User: The target is a TLDc domain-containing protein from Coregonus.

Target sequence: MGGMDCSTSTLTVIRDNYGQVFGAFCPTTLRISLSYYGTGHTFLFSFSPQLQVYEWKFSNSFFVKGSPDYLAFGGGGGLFGLWLDDGLIHGRSQRCDTFDNDVLSSSDDFLINDLEVWAIS

Starting nanobody, numbered sequentially: QVQLQESGGGLVQAGGSLRLSCAASGTIADFKLMGWYRQAPGKERELVAGISFLGGTAYADSVKSRFTISRDNAKNTVYLQMNSLKPEDTAVYYCAAAYAGERGSTYWGQGTQVTVSS

Here is the predicted structure of the unmutated complex.
Amino acid sequence: MGGMDCSTSTLTVIRDNYGQVFGAFCPTTLRISLSYYGTGHTFLFSFSPQLQVYEWKFSNSFFVKGSPDYLAFGGGGGLFGLWLDDGLIHGRSQRCDTFDNDVLSSSDDFLINDLEVWAIS
Amino acid sequence: QVQLQESGGGLVQAGGSLRLSCAASGTIADFKLMGWYRQAPGKERELVAGISFLGGTAYADSVKSRFTISRDNAKNTVYLQMNSLKPEDTAVYYCAAAYAGERGSTYWGQGTQVTVSS
């Protein structure tokens, strides 16, 4: 139960099996939680195929969810902006209400070739 | 209004190095992403390297370990150090930046030619 660094921001960067590069910024440490967490400073982004930031659309507060079975960014209506399985092998991206994002990969489903998490406190 | 201006391109022999610079002018706010893209004749524009406001980077596989992206916030400038250049690196290189805000707030430079001769 030692001190938790609640001020740490994280940037998740993914390169998928199609060669696309995209990810999410979260203003908090990623964790397992029974409910959504994060703030409206959370966003999705893409470097490829286009350079784009997808910011909060004020539609809901479904920023980050860390289930035991998956990690997801953005939600609503059963759709996730970016969804990663617990093994960090399979991912999914769909247009979600939170960010009104484009599908981040070339397909709704993708495999994760590289994943990096950058932490800044 | 934001303008991005690339510089540092030119003709170089294979195995050589170049350093590209991209200076941003106008009202430069908190760009979340900046990057270098390239387009060779007859090909689609492709990502070369990207850098986030937190310093996280991403590279195309074809340039990894040879190219390094960096940014200098004091000069409002992003750089691409290109080492061990190959003829297939020949392209027009574009600087790009994305601002958080309304959708579609992405800015592009006019491009700088890099030609690598054998």

Model: All structures and binding outcomes here are computed predictions, not measurements.

User: With phenylalanine in place of Ala97 and leucine in place of Gly104, does the nanobody bind less well?

Model: Yes, it is predicted to bind less well. In CDR3, Phe97 only grazes the target's Leu51, as alanine does, and Leu104 loses glycine's faint contact with Gln52. The added bulk finds no new packing, though either mutation could be responsible. The starting design remains the parent.

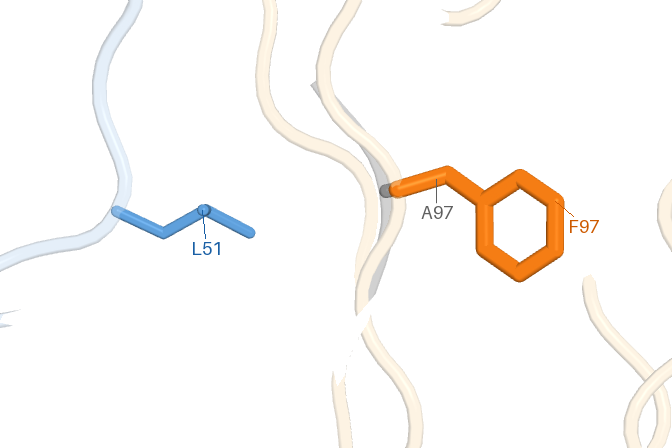
Phenylalanine in place of Ala97 near the target's Leu51, with the old side chain gray, the new one orange and target residues blue. In every panel, a dashed line is a polar contact in that particular model; a bond that most other predictions lack is treated as absent in the text.

User: What happens with threonine in place of Leu33 and glutamate in place of Ser52?

Model: Predicted binding gets much weaker, and the variant has no reliable placement on the target. In the parent, CDR1's Leu33 rests against the target's Phe45, Phe47, Leu51 and Val53, while CDR2's Ser52 brushes Leu11 and Phe47. Both mutations probably suit this oily surface poorly, so the parent stays.

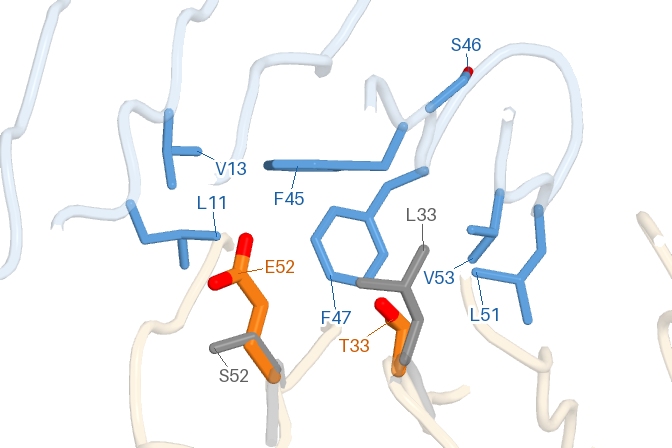
Threonine in place of Leu33 and glutamate in place of Ser52, overlaid on the parent's pose near the target's Leu11, Phe45, Phe47 and Leu51.

User: Is aspartate in place of both Gly55 and Glu102 beneficial, detrimental or neutral?

Model: Neutral in the prediction, so neither is kept. CDR2 position 55 skims the target's Trp118 either way, and CDR3 position 102 trades a light touch on Glu55 for one on Gln52. The binder's Asp61 nears the target's like-charged Asp114, without evident cost.

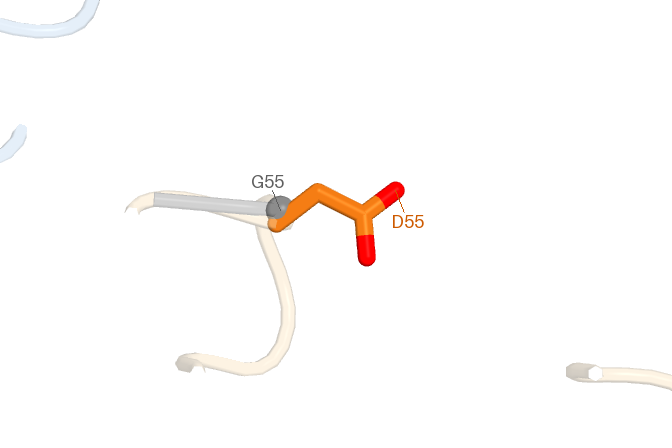
Aspartate in place of Gly55, with no target residue close enough to draw.

User: With only valine in place of Leu33, does binding go down?

Model: Yes, predicted binding goes down. Valine still meets the target's Phe45, Phe47 and Leu51 but no longer reaches Val53. The binder's Ser52 settles against Leu11, apparently without compensating. Leucine's length seems to matter, and it stays.

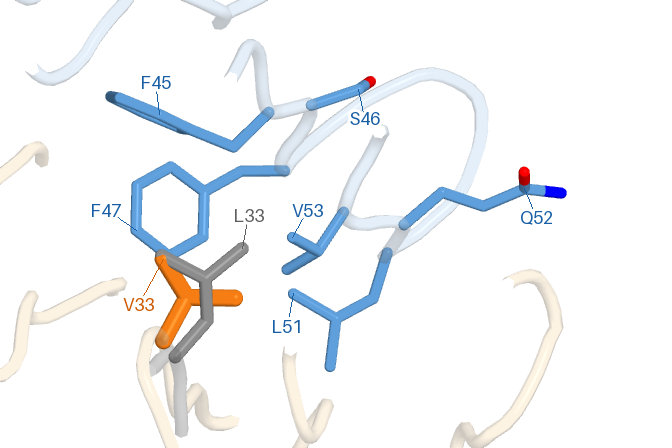
Valine in place of Leu33, among the target's Phe45, Phe47, Leu51 and Val53.

User: Explain what isoleucine in place of Ala58 does.

Model: It leaves predicted binding about unchanged. This CDR2 alanine hardly reaches the target's Val13 and Val21, whereas isoleucine lies against both and Phe47. The contacts don't explain why that brings no gain, and the mutation is dropped.

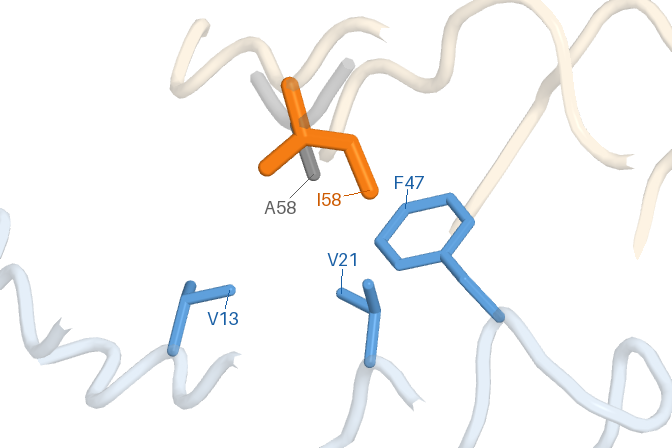
Isoleucine in place of Ala58, beside the target's Val13, Val21 and Phe47.

User: How would valine in place of Leu33, together with arginine in place of Glu102, change the interaction?

Model: It likely wouldn't change it, by the prediction. Val33 again loses the target's Val53, while Arg102 lightly touches Gln52 and Glu55. Since Val33 alone is worse, arginine appears to offset it, perhaps by replacing a negative charge near Glu55 with a positive one. The parent stays.

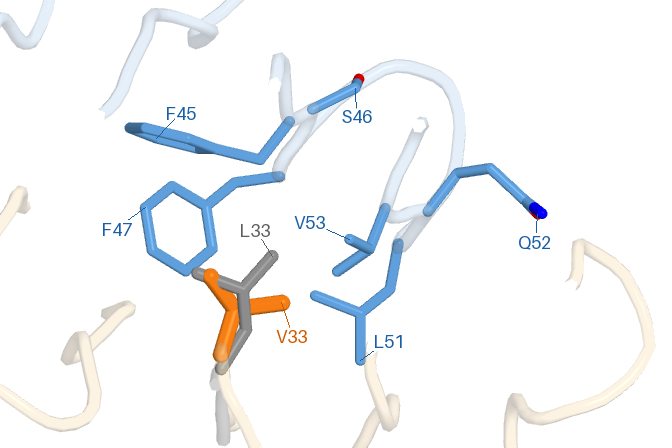
Valine in place of Leu33 in the paired variant, near the target's Phe45, Phe47, Leu51 and Val53.

User: Does valine in place of Lys32 bind less well than the parent?

Model: Yes, less well in the model. Either CDR1 residue lies against the target's Phe43 and Val53. The binder's Ala58 gains contact with Val21, but its Thr106 loses a hydrogen bond to the Leu51 backbone, so a small shift in pose may be the cost. Lysine stays.

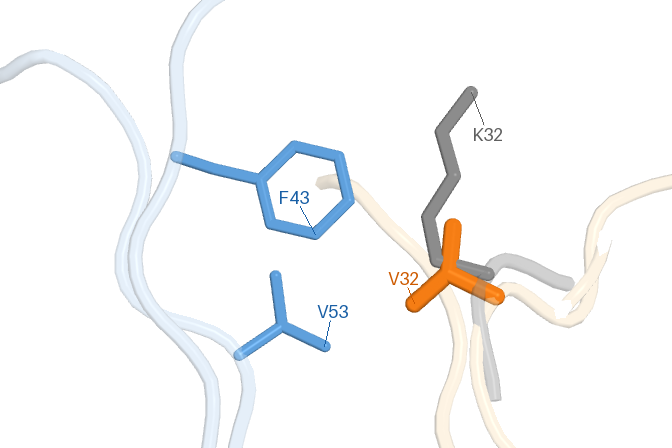
Valine in place of Lys32, beside the target's Phe43 and Val53.

User: What happens if we put valine in place of both Leu54 and Ala96?

Model: Predicted binding is roughly unchanged. CDR2's Val54 keeps the target's Ile120 but exchanges Phe25 for Leu11, and CDR3's Val96 presses more closely on Leu51. Elsewhere, the binder's Tyr37 hydrogen-bonds to the Leu51 backbone, Ser52 meets Leu11 and Ala58 meets Phe47. These gains may merely balance the loss, and neither mutation is kept.

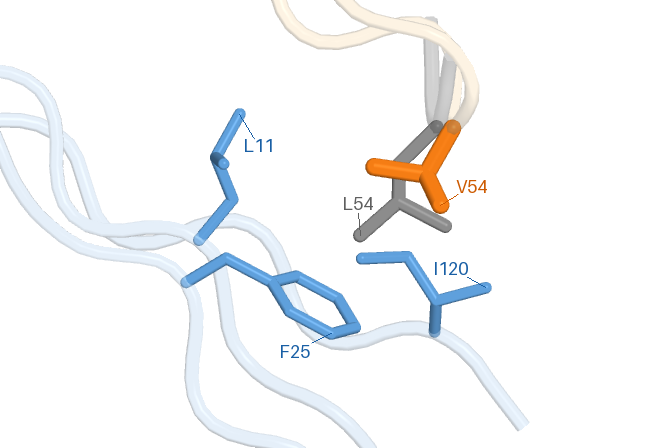
Valine in place of Leu54, near the target's Leu11, Phe25 and Ile120.

User: Which label fits asparagine in place of Gly56: beneficial, detrimental or neutral?

Model: Detrimental, as predicted. Asparagine fills space against the target's Leu11 and Trp118, which this CDR2 glycine only skims. Its amide may give up water there without finding a hydrogen-bond partner. The parent is unchanged.

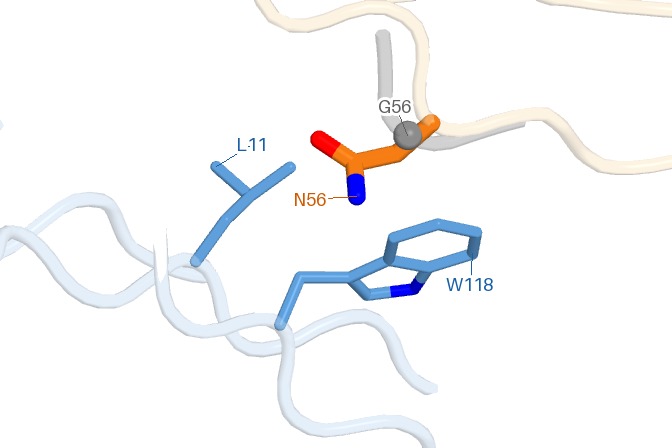
Asparagine in place of Gly56, against the target's Leu11 and Trp118.

User: Does binding drop with tryptophan in place of Phe53?

Model: No, it is expected to stay level. Both rings sit in CDR2 against the target's Phe25 and Phe43, so the larger one finds no new partner. The binder's Asp61 again approaches the target's Asp114. Phenylalanine stays.

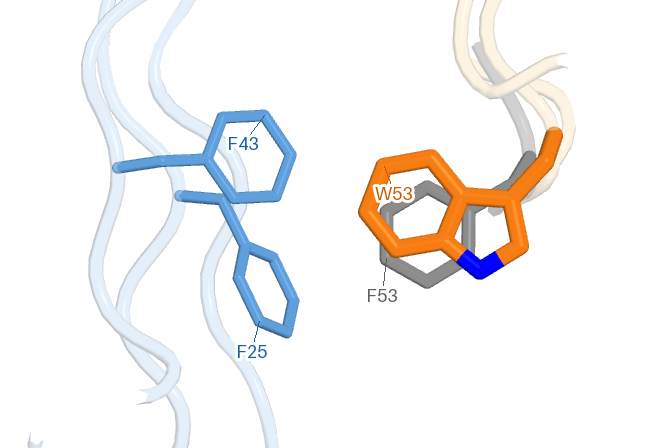
Tryptophan in place of Phe53, against the target's Phe25 and Phe43.

User: Explain the effect of threonine in place of Ser52.

Model: It enhances predicted binding. Serine only brushes the target's Leu11 and Phe47, while threonine fits against both and Phe45, and the binder's Ala58 closes on Val21. The added methyl group probably fills a small hydrophobic gap. This variant becomes the parent.

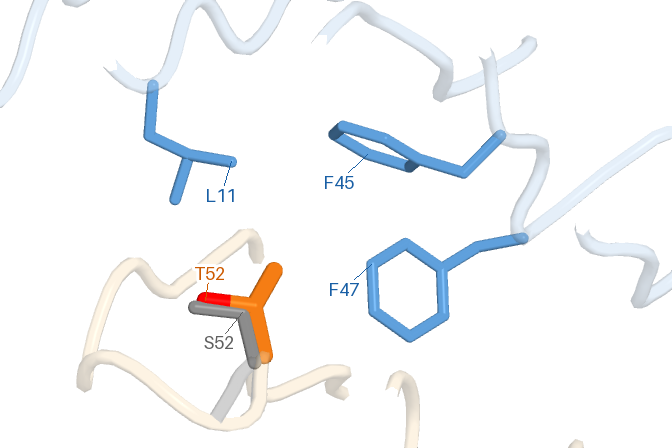
Threonine in place of Ser52, among the target's Leu11, Phe45 and Phe47.

User: How would histidine in place of Gly56 and valine in place of Ala58 change things?

Model: They would strengthen the modelled interaction. His56 lies against the target's Leu11 and Trp118, and Val58 adds Phe47 to alanine's contact with Val21, although the binder's Thr52 leaves Phe45. A ring may suit Trp118 better than asparagine's amide does, but this round cannot apportion the credit. Both mutations enter the parent.

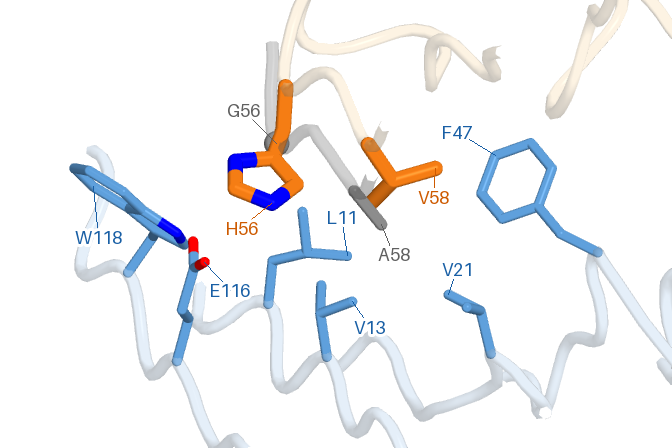
Histidine in place of Gly56 and valine in place of Ala58, near the target's Leu11, Val21, Phe47 and Trp118.

User: With arginine in place of Leu54 and glutamate in place of Gly104, does it bind less well?

Model: Yes, the prediction is weaker. Arg54 keeps the target's Ile120 and hydrogen-bonds to the Ser121 backbone but gives up Phe25, while Glu104 makes no lasting contact. Lost hydrophobic packing or lost glycine flexibility could explain it. Neither is kept.

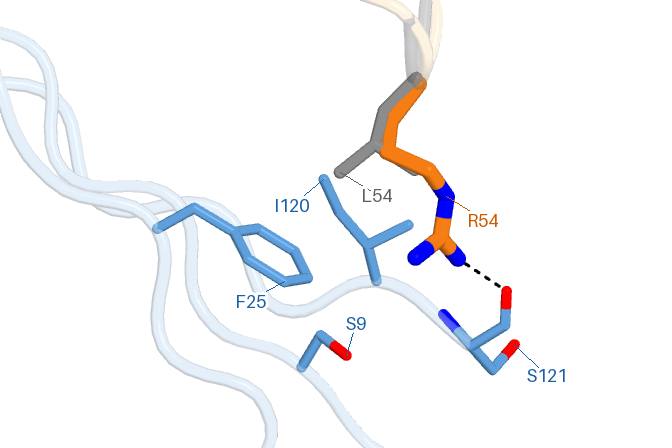
Arginine in place of Leu54, near the target's Phe25, Ile120 and Ser121.

User: What happens with isoleucine in place of His56 and arginine in place of Tyr99?

Model: Predicted binding improves. Ile56 meets the same target residues, Leu11 and Trp118, with a wholly nonpolar side chain. In CDR3, Arg99 grazes Val53 just as tyrosine does. A better hydrophobic match at 56 is plausible, but arginine may contribute too. The parent takes both.

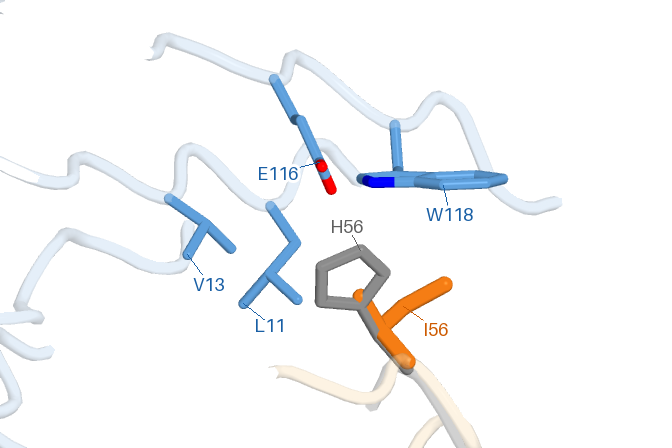
Isoleucine in place of His56, beside the target's Leu11 and Trp118.

User: Choose a label for lysine in place of Gly50: beneficial, detrimental or neutral.

Model: Strongly detrimental in the prediction, with no dependable bound arrangement. This CDR2 glycine lies just off the target's Phe47, where there is probably no room for a long, charged side chain. Glycine stays.

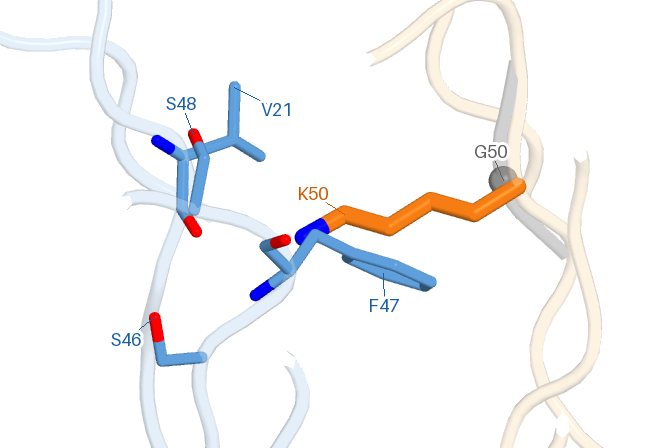
Lysine in place of Gly50, overlaid on the parent's pose near the target's Val21, Phe47 and Ser48.

User: After serine in place of Phe53 and tyrosine in place of Ile56, does binding go down?

Model: Yes, computed binding goes down. Ser53 abandons the target's Phe25 and Phe43, and the binder's Thr52 slips off Leu11. Tyr56 keeps Leu11 and Trp118, adds Val13 and hydrogen-bonds to Glu116. Losing the ring at 53 is the likelier cause, though tyrosine is not tested alone. The parent stays.

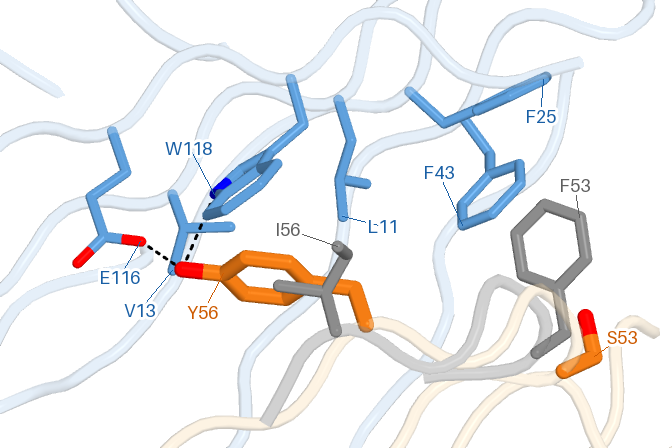
Tyrosine in place of Ile56 and serine in place of Phe53, near the target's Phe25, Phe43, Glu116 and Trp118.

User: Explain what glycine in place of Ala100 does.

Model: It leaves expected binding about the same. This CDR3 alanine rests on the target's Glu55, whereas glycine only skims Glu55 and Val53. The methyl group seems to contribute little, and the parent keeps alanine.

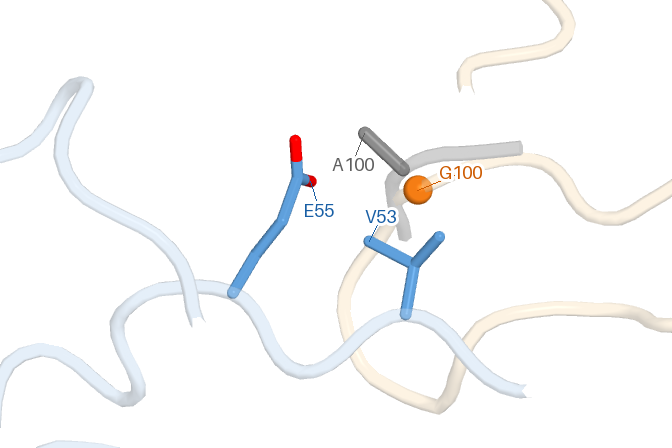
Glycine in place of Ala100, near the target's Val53 and Glu55.

User: How would valine in place of Gly50 change the interaction?

Model: It would greatly weaken it, according to the prediction. Valine contacts the target's Phe47 and Leu51, and the binder's Ile56 gains Ile120. However, the binder's Leu47 loses Val21, and Thr52 loses Leu11 and Phe47. As with lysine, a side chain here seems to crowd the interface, so glycine stays.

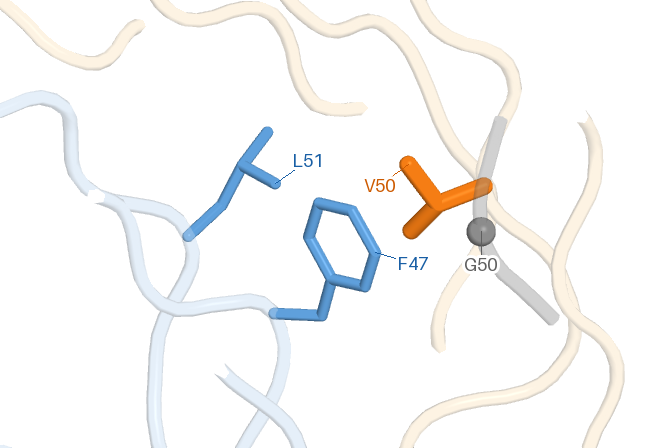
Valine in place of Gly50, against the target's Phe47 and Leu51.

User: Which design is best overall, and what does this target want?

Model: The best design is: QVQLQESGGGLVQAGGSLRLSCAASGTIADFKLMGWYRQAPGKERELVAGITFLGITVYADSVKSRFTISRDNAKNTVYLQMNSLKPEDTAVYYCAAARAGERGSTYWGQGTQVTVSS

It has threonine in place of Ser52, isoleucine in place of Gly56, valine in place of Ala58 and arginine in place of Tyr99. It is predicted to bind far better than the start, with a confidently modelled interface.

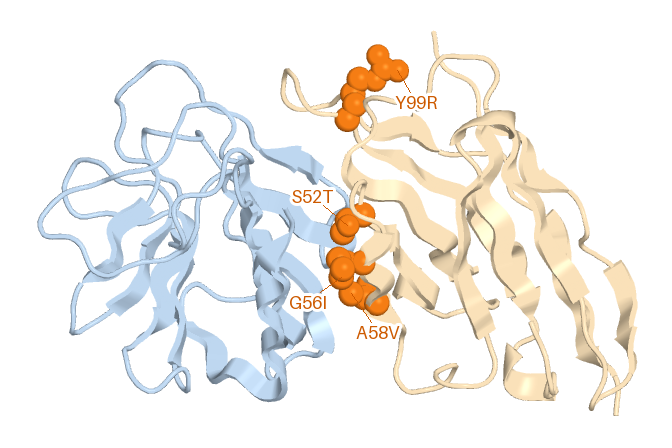
The final complex, with the target pale blue, the binder pale orange and side chains that differ from the start as orange spheres.

The predictions favor close hydrophobic coverage of the target's strands. In CDR1, that means leucine at 33 against Phe45, Phe47, Leu51 and Val53, and lysine over valine at 32. In CDR2, they favor threonine at 52 against Leu11 and Phe47, an aromatic ring at 53 against Phe25 and Phe43, and a hydrophobic residue at 54 by Ile120. Isoleucine at 56, on Leu11 and Trp118, and valine at 58, on Val21 and Phe47, extend this surface, though each arrives with another mutation.

The binder's framework Leu47 also covers Val21 and Phe47. Hydrogen bonds hold the edges, from the binder's Tyr37 and Thr106 to the backbones of the target's Phe47 and Leu51, and from the backbones of its Tyr59 and Gly101 to the target's Arg15 and Glu55.

The predictions argue against replacing Gly50, shortening Leu33 or putting asparagine at 56. Less certainly, because the mutations are paired, they disfavor charge at 52 or 54, losing the ring at 53 and replacing Gly104. Added contacts seem to help only when the neighboring residues can stay seated.